# Fitting a nanobody to the helical face of an acylphosphatase

The surface covered by this nanobody centered on a helix of an acylphosphatase from *Evansella*. Aromatic, polar and charged side chains lined the helix, with loops and a strand near the target's C terminus alongside it.

Target sequence: MVRYKGVVEGRVQGVGFRYFTKQLALEAELTGWVKNTPEGTVEFEVQGNRSAVRSFMRKIQQAKYPAKVTNLSLKNIHPLNNETKFKIIYT

Starting nanobody (VHH, 117 residues): QVQLQESGGGLVQPGGSLRLSCAASGSSISDFGHGWYRQAPGKQRELVAAIYGPDFYFYADSVKGRFTISRDNAKNTVYLQMNSLKPEDTAVYYCTAVGDGESTLYWGQGTQVTVSS

Predicted structure:
């Protein structure tokens, strides 16, 4: 069980990227969340099996038309108990 | 809850076209994001196209310019138009659906596409 916080830079807001992220997370049976930031980036936290999380983070970077990922910053963080969903957070 | 059923697969020659349909029941397709995955034998599933909201969509580089995802809300159906098909496009194609409040990715049963001489 591992958890990562990620910050995604590029053309990632207004292009369906949060739904793409949620779809990948649900495919891999991961939990967490994704949101747009005021700075124009996308932030996420993702939790689950180490191999599945690693694959998810690789696939996130492969997002293409109309999205374009130019940088991904990752930090290993403490896992949560009892998280069962992957949510899009709207602000 | 939504149920998804794909149709329109088959055998086609290289350079040919097919249109896949994904009929939804149980809920309106307008409440979901939709995608098409494919899986060739011995390979991992690959997201090839997706549509999110009115103007947001995704295409894998391998199909960009050749495949078009669309939907018809009146028929509650999502489509994948596949043009200029190549042998590399041979796979089982799966329709998917995901909503904002849902923690489940819904899958169809798949339809076989075979591109061969």

All structures and changes in binding described here were predictions, not measurements. Residues are numbered sequentially along each chain, without an antibody numbering scheme. Every replacement was in the binder, whose three recognition loops are called CDR1, CDR2 and CDR3. Each mutant was made from the best design so far and compared with it, beginning with a nanobody that could not be placed reliably on the target.

## The charged residues of the target helix

Phe58Arg, in CDR2, ranked better than the start and was carried forward. The arginine lay against target Phe20 and formed a salt bridge with target Glu27. Arginine suits such a mixed site, since its long stem can cover an aromatic ring while its tip pairs with an acid. The uncertain starting pose left the old phenylalanine's role unknown.

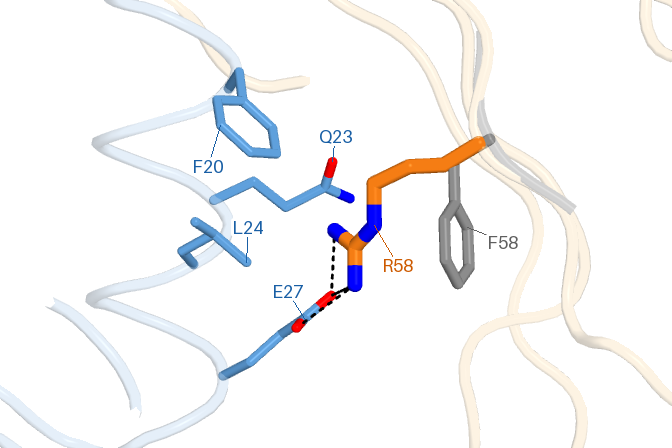
Phe58Arg is shown with the old side chain in gray, the new one in orange and target Phe20, Gln23, Leu24 and Glu27 in blue, with the old binder overlaid on the new pose. Only one of the repeated predictions is pictured each time, with dashes for its possible hydrogen bonds; the discussion ignores those that don't recur across predictions.

Glu102Thr, in CDR3, left computed binding about the same and was not kept. The glutamate had rested against target Lys85 and Lys87, forming a salt bridge with the latter. Threonine instead hydrogen-bonded to target Lys22 through both backbone and side chain, so one polar arrangement apparently stood in for another.

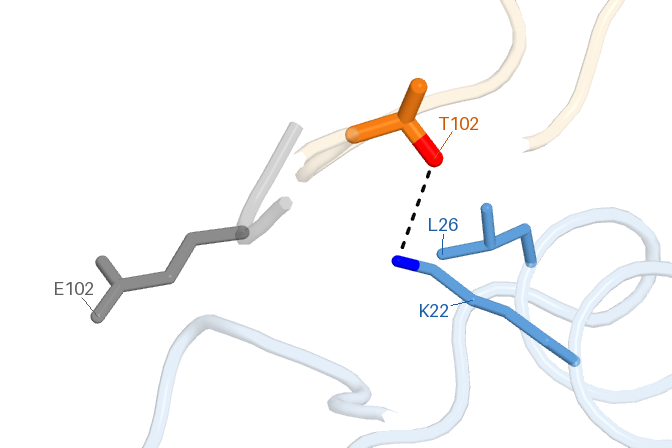
Glu102Thr is shown with target Lys22 and Leu26, with the old binder overlaid on the new pose.

Asp55Ala and Arg58Asn in CDR2, together with Val98Leu in CDR3, were disfavored by the calculation. Binder Asp55 had only grazed target Tyr65 and Pro66, Val98 had leaned on target Lys22, and Arg58 had engaged target Phe20 and Glu27. The mutant had no dependable pose. Short, neutral asparagine cannot form arginine's salt bridge, a plausible cost, although the other replacements may have contributed.

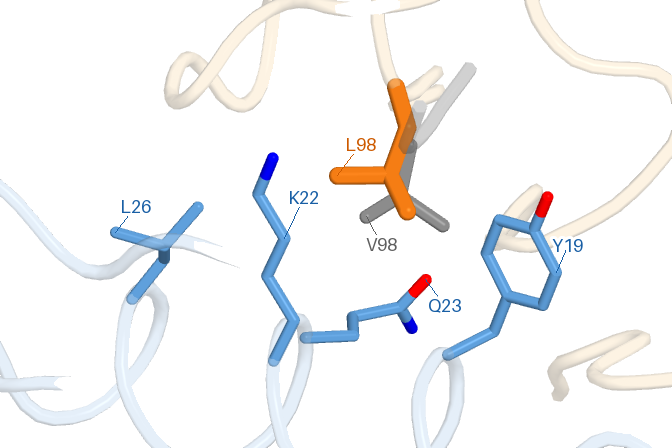
Val98Leu is shown with target Tyr19, Lys22, Gln23 and Leu26.

## CDR2 at the start of the helix

With Gly53Ser in CDR2, the ranking hardly moved, and glycine stayed. A faint contact with target Val15 became a hydrogen bond to its backbone, while binder Asp55 settled against target Pro66. A new hydrogen bond need not bring a net gain, because its partners must give up bonds to water.

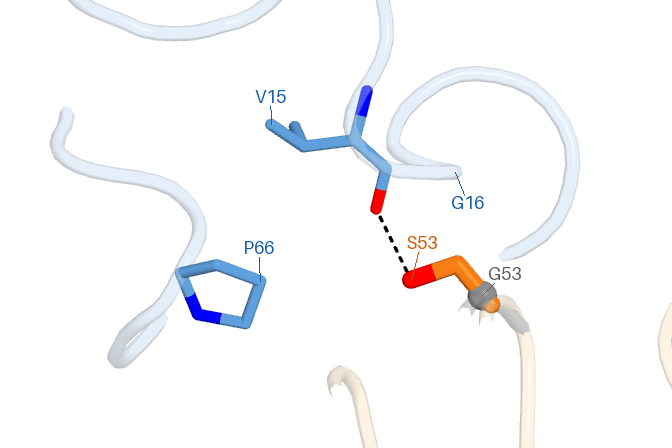
Gly53Ser appears beside target Val15, Gly16 and Pro66.

Tyr52Pro, at the neighboring position, ranked far worse. The tyrosine had spread across target Gly16, Tyr19, Phe20 and Gln23 and hydrogen-bonded to Gln23, whereas the mutant could not be placed with confidence. Proline lacks that broad aromatic surface and may also have distorted the loop.

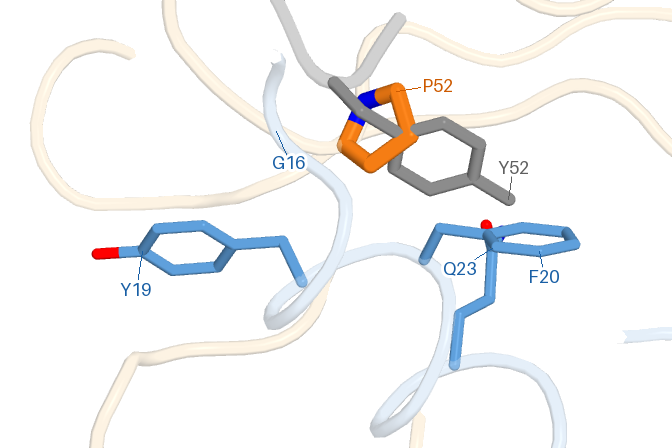
Tyr52Pro appears with target Gly16, Tyr19, Phe20 and Gln23.

Tyr52Asn was also far inferior by the score, and its position on the target was unresolved. Asparagine can form hydrogen bonds and does not constrain the backbone as proline does, but it cannot cover the same stretch of helix as tyrosine. Together, these mutants suggested that the large ring mattered.

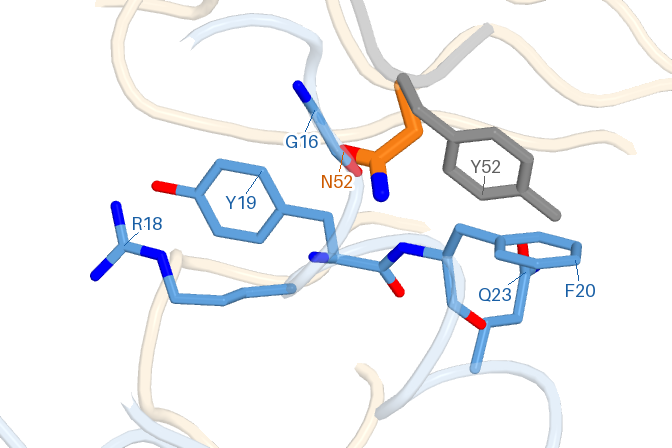
Tyr52Asn is overlaid on the earlier design's pose, with target Gly16, Arg18, Tyr19, Phe20 and Gln23.

## The loops and strand flanking the helix

Combining Asp55Ala in CDR2 with Gly101Asp and Glu102Thr in CDR3 made no clear difference to the score, and none was retained. Alanine brushed target Tyr65 and Pro66 much as aspartate had. Binder position 101 lost its backbone hydrogen bond to target Lys22, while Thr102 bonded to that lysine in place of the glutamate's contacts with target Lys85 and Lys87. CDR3 seemed to have more than one way of holding Lys22.

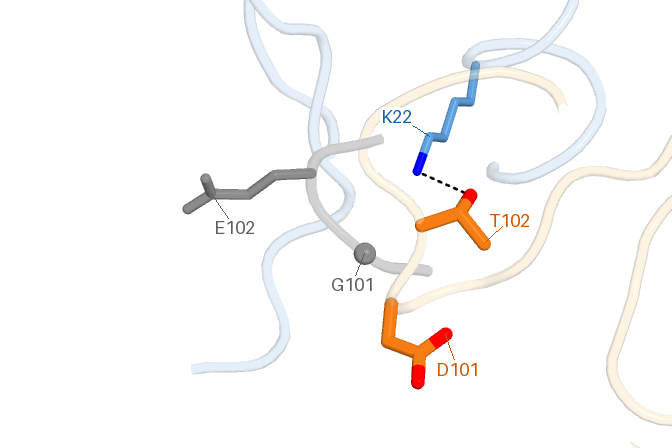
Glu102Thr and Gly101Asp are shown with target Lys22, with the old binder overlaid on the new pose.

For Asp31Leu in CDR1 with Phe56Tyr in CDR2, computed binding went down, and no trustworthy pose emerged. The backbone of binder Asp31 had hydrogen-bonded to target Tyr19, and Phe56 had nestled among target Gly16, Phe17, Phe20, Pro66 and Ala67. An added hydroxyl might fit poorly in that largely nonpolar patch, but its effect could not be separated from the leucine's.

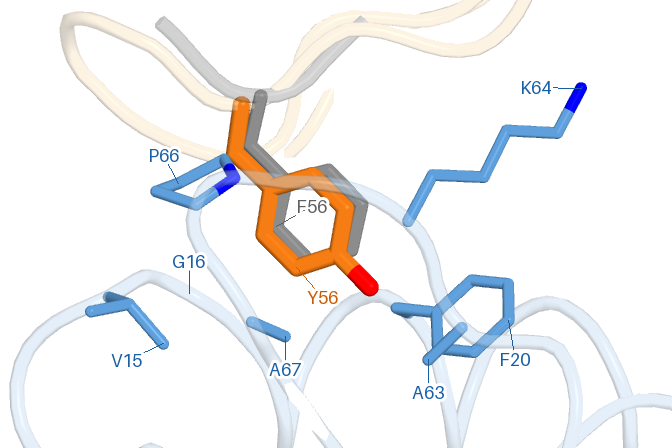
Phe56Tyr is drawn with target Val15, Gly16, Phe20, Ala63, Lys64, Pro66 and Ala67.

Ser103Gly, in CDR3, was favored by the calculation and gave the new best design so far. The serine's backbone had hydrogen-bonded to target Lys22, whereas glycine made only glancing contact with target Lys22, Leu26, Lys85 and Phe86. These contacts did not explain the gain. Glycine's wider range of backbone angles may have eased the loop's fit.

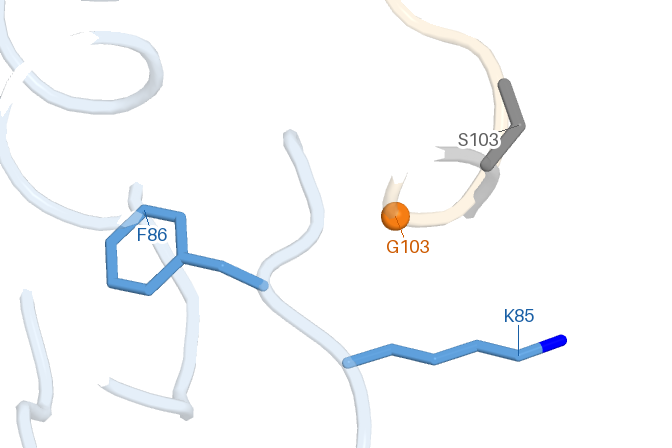
Ser103Gly is drawn near target Lys85 and Phe86.

## Around target Tyr19 and the adjoining loops

Phe32Tyr in CDR1 and Tyr52Phe in CDR2 together ranked better, and both were carried forward. Binder position 32 went from skimming target Tyr19 to having no stable contact. Phe52 covered the same target Gly16, Tyr19, Phe20 and Gln23 as the tyrosine, which by this stage no longer showed its hydrogen bond. Target Gln23 gained a hydrogen bond from binder Arg58 and lost one from framework Tyr37. Neither replacement could be credited alone, but position 52 evidently could do without its hydroxyl here.

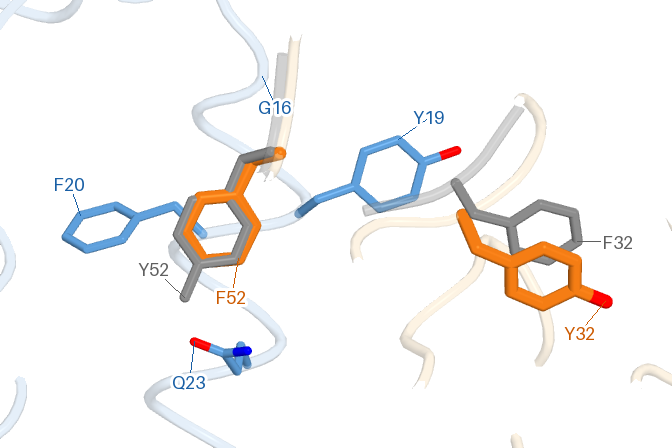
Tyr52Phe and Phe32Tyr are shown with target Gly16, Tyr19, Phe20 and Gln23.

Gly33Val in CDR1, with Gly99Phe and Asp100Ala in CDR3, sent computed binding sharply down and left the pose undetermined. Previously, binder Gly33 had lightly touched target Tyr19, the Gly99 backbone had hydrogen-bonded to target Lys22, and Asp100 had lain against target Tyr90 and hydrogen-bonded to it. Crowding where the glycines had been, loss of the aspartate's bond, or both could have been responsible.

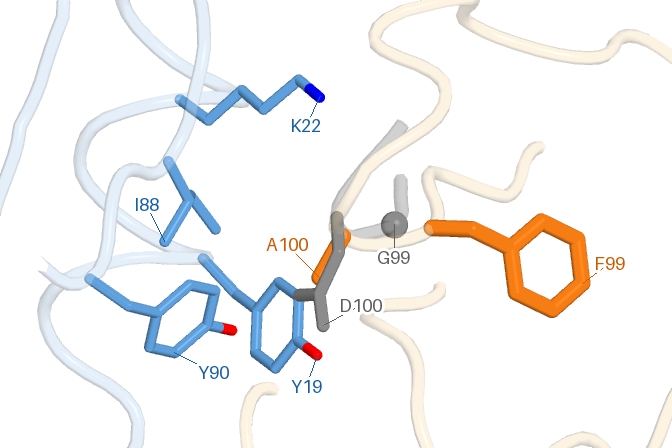
Asp100Ala and Gly99Phe are overlaid on the earlier design's pose, with target Tyr19, Lys22, Ile88 and Tyr90.

Asp55Glu, in CDR2, ranked about level with the best design so far and was set aside. The longer acid hydrogen-bonded to target Tyr65, where aspartate had merely grazed Tyr65 and Pro66. A flexible side chain at the rim may gain too little from such a bond to repay its lost freedom.

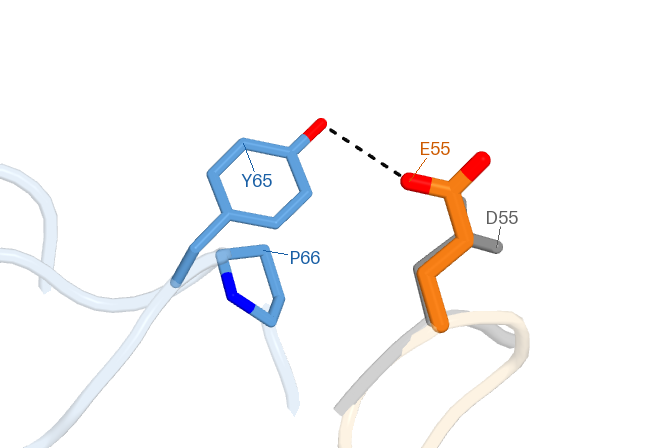
Asp55Glu appears beside target Tyr65 and Pro66.

## CDR3 and its neighbors across the helix

Val98Leu on its own was inferior by the score. Valine had contacted target Lys22, and leucine reached target Tyr19 as well, so the contacts offered no clear reason for the decline. Perhaps the loop, as it then stood, accommodated the larger side chain poorly.

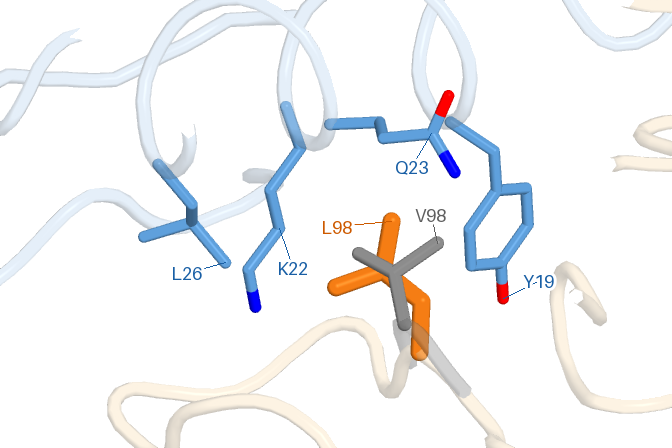
Val98Leu is drawn among target Tyr19, Lys22, Gln23 and Leu26.

Phe56Tyr in CDR2, joined by Gly101Leu and Leu105Phe in CDR3, was strongly disfavored. Binder Phe56 had occupied its nonpolar patch around target Phe20 and Pro66, the Gly101 backbone had hydrogen-bonded to target Lys22, and Leu105 had rested on target Leu26. The mutant could not be positioned reliably. Every replacement added bulk at an existing contact, and any of them might have disturbed the fit.

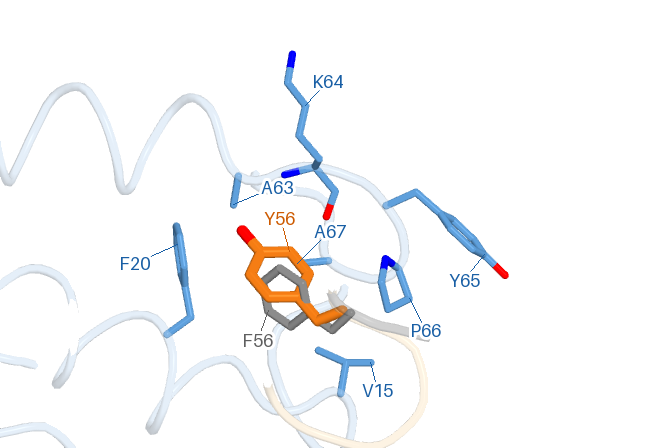
Phe56Tyr is overlaid on the earlier design's pose, with target Val15, Phe20 and the stretch from Ala63 to Ala67.

With Phe52Tyr in CDR2 and Val98Leu and Thr104Gly in CDR3, computed binding went up, and all three were kept. The restored tyrosine hydrogen-bonded to target Gln23 and still covered Tyr19 and Phe20, though no longer Gly16. Leu98 again reached target Tyr19 and Lys22, while Gly104, like the threonine, only skimmed target Leu26. Elsewhere, binder Ser30 and Tyr32 closed against target Tyr19 as Asp31 lost its backbone bond to it, and Gly101 gained a backbone-to-backbone hydrogen bond with target Ile88.

A leucine that had been unfavorable alone thus belonged to a favorable combination. Flexibility from Gly104 or the returning hydroxyl may have helped accommodate it, but neither was tested separately.

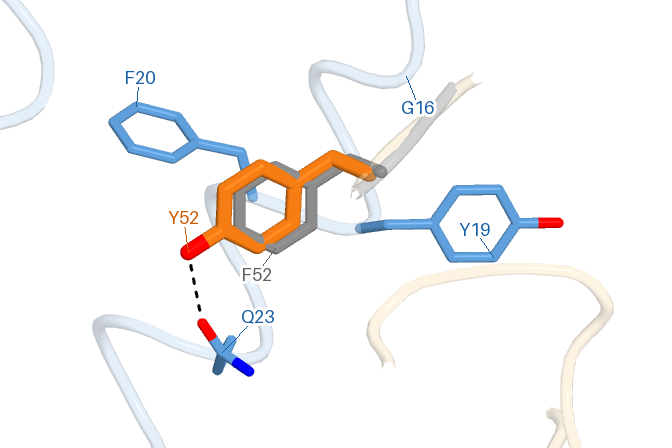
Phe52Tyr is shown with target Gly16, Tyr19, Phe20 and Gln23.

## From the target's C terminus back to the helix

Gly33Ala in CDR1 with Asp100Glu in CDR3 was computed to be roughly neutral and was not adopted. Binder position 33 exchanged a backbone hydrogen bond to target Gln23 for contact with Tyr19. Glu100 preserved the hydrogen bond to target Tyr90 and lay along Tyr19, Ile88 and Tyr90. Binder Asp31 regained its bond to target Tyr19 and Tyr52 its contact with target Gly16, but Ser30 and Tyr32 left target Tyr19. Framework Tyr37 switched its hydrogen bond from target Glu27 to Gln23. Gains and losses appeared to cancel.

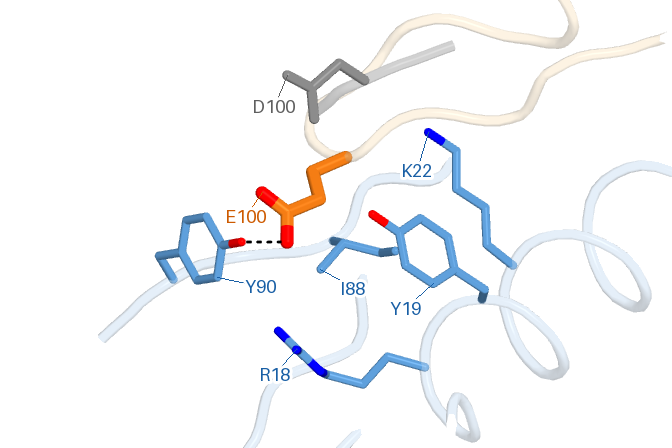
Asp100Glu appears with target Arg18, Tyr19, Lys22, Ile88 and Tyr90.

The CDR3 pair Leu98Ser and Leu105Tyr ranked far worse. Serine still touched target Tyr19 but lost the leucine's contact with Lys22. Tyr105 stayed on target Leu26 and added a hydrogen bond to Gln23, and binder Tyr52 reached target Gly16. However, the backbone bonds from binder Gly99 and Gly101 to target Lys22 disappeared, as did that from Gly101 to target Ile88. The pair probably unseated the loop at a cost the new contacts could not repay.

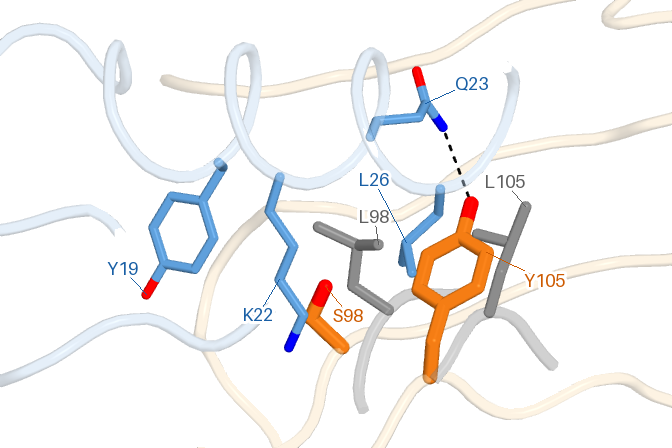
Leu98Ser and Leu105Tyr are drawn with target Tyr19, Lys22, Gln23 and Leu26.

Asp100Glu alone was computed to be unfavorable. The glutamate again lay along target Tyr19, Ile88 and Tyr90, with the same shifts elsewhere as when paired with Gly33Ala, but this time the hydrogen bond to Tyr90 was lost. The comparison suggested that binder Ala33 had offset the cost of the longer acid, perhaps by supporting a pose that preserved this bond.

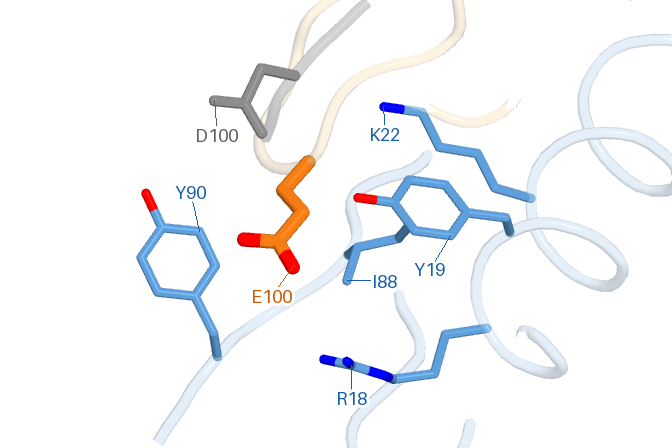
Asp100Glu is shown among target Arg18, Tyr19, Lys22, Ile88 and Tyr90.

Tyr32Leu in CDR1 with Ala50Glu in CDR2 was far inferior by the score and yielded no credible pose. Binder Tyr32 had lain against target Tyr19, and Ala50 had just reached target Gln23. Losing the aromatic contact may have hurt, as may introducing a large, charged side chain where a methyl group had been.

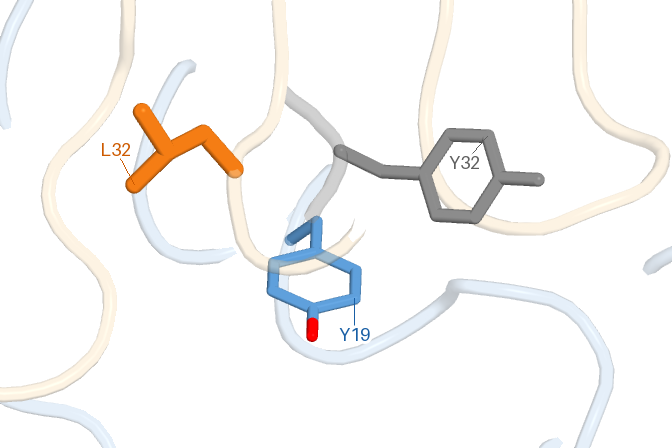
Tyr32Leu is overlaid on the earlier design's pose beside target Tyr19.

## The whole interface

The best design overall was the mutant that introduced Phe52Tyr, Val98Leu and Thr104Gly. It differed from the start by Phe32Tyr, Phe58Arg, Val98Leu, Ser103Gly and Thr104Gly, since position 52 had returned to tyrosine. It ranked far better than the starting nanobody, and its interface was predicted with moderate confidence.

Final sequence: QVQLQESGGGLVQPGGSLRLSCAASGSSISDYGHGWYRQAPGKQRELVAAIYGPDFYRYADSVKGRFTISRDNAKNTVYLQMNSLKPEDTAVYYCTALGDGEGGLYWGQGTQVTVSS

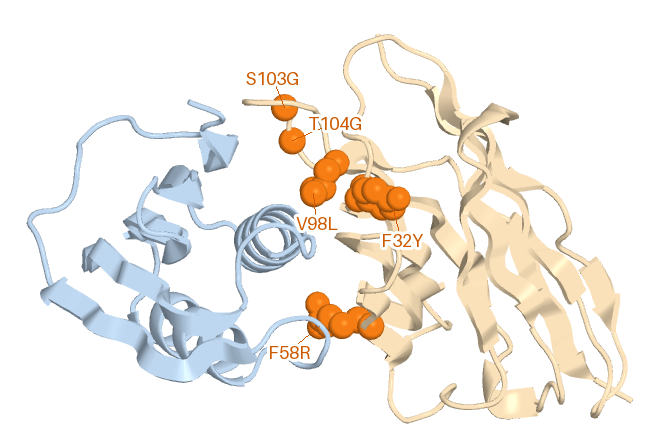
The final complex is shown with the target in pale blue, the binder in pale orange and the side chains that differ from the start as orange spheres.

Against this target, the predictions favored aromatic cover for the start of the helix: tyrosine or phenylalanine at binder position 52 over target Tyr19, Phe20 and Gln23, and phenylalanine at 56 between target Phe20 and Pro66. Binder Ser30 and Tyr32 added contact with target Tyr19. Arginine was favored at 58, where it joined framework Tyr37 in engaging target Glu27, despite the nearby positive charge of target Lys59.

In CDR3, the predictions favored a glycine-rich loop, with positions 99, 101 and 103 offering backbone to target Lys22 and position 101 also to target Ile88. Leucines at 98 and 105 supplied nonpolar contact with the helix, although Leu98 was favored only in combination. Aspartate at 100 suited target Tyr90, and glutamate at 102 paired with target Lys85 and Lys87, though threonine had served about equally well in an earlier design.

Extra hydrogen bonds from binder positions 53 and 55 brought no clear computed benefit. The calculations argued against removing the ring at 52 or lengthening the acid at 100 by itself. Less certainly, because these replacements came in groups, they also argued against tyrosine at 56, a charge at 50, serine at 98, aromatic rings at 105, and bulky nonpolar side chains in place of the glycines at 99 and 101.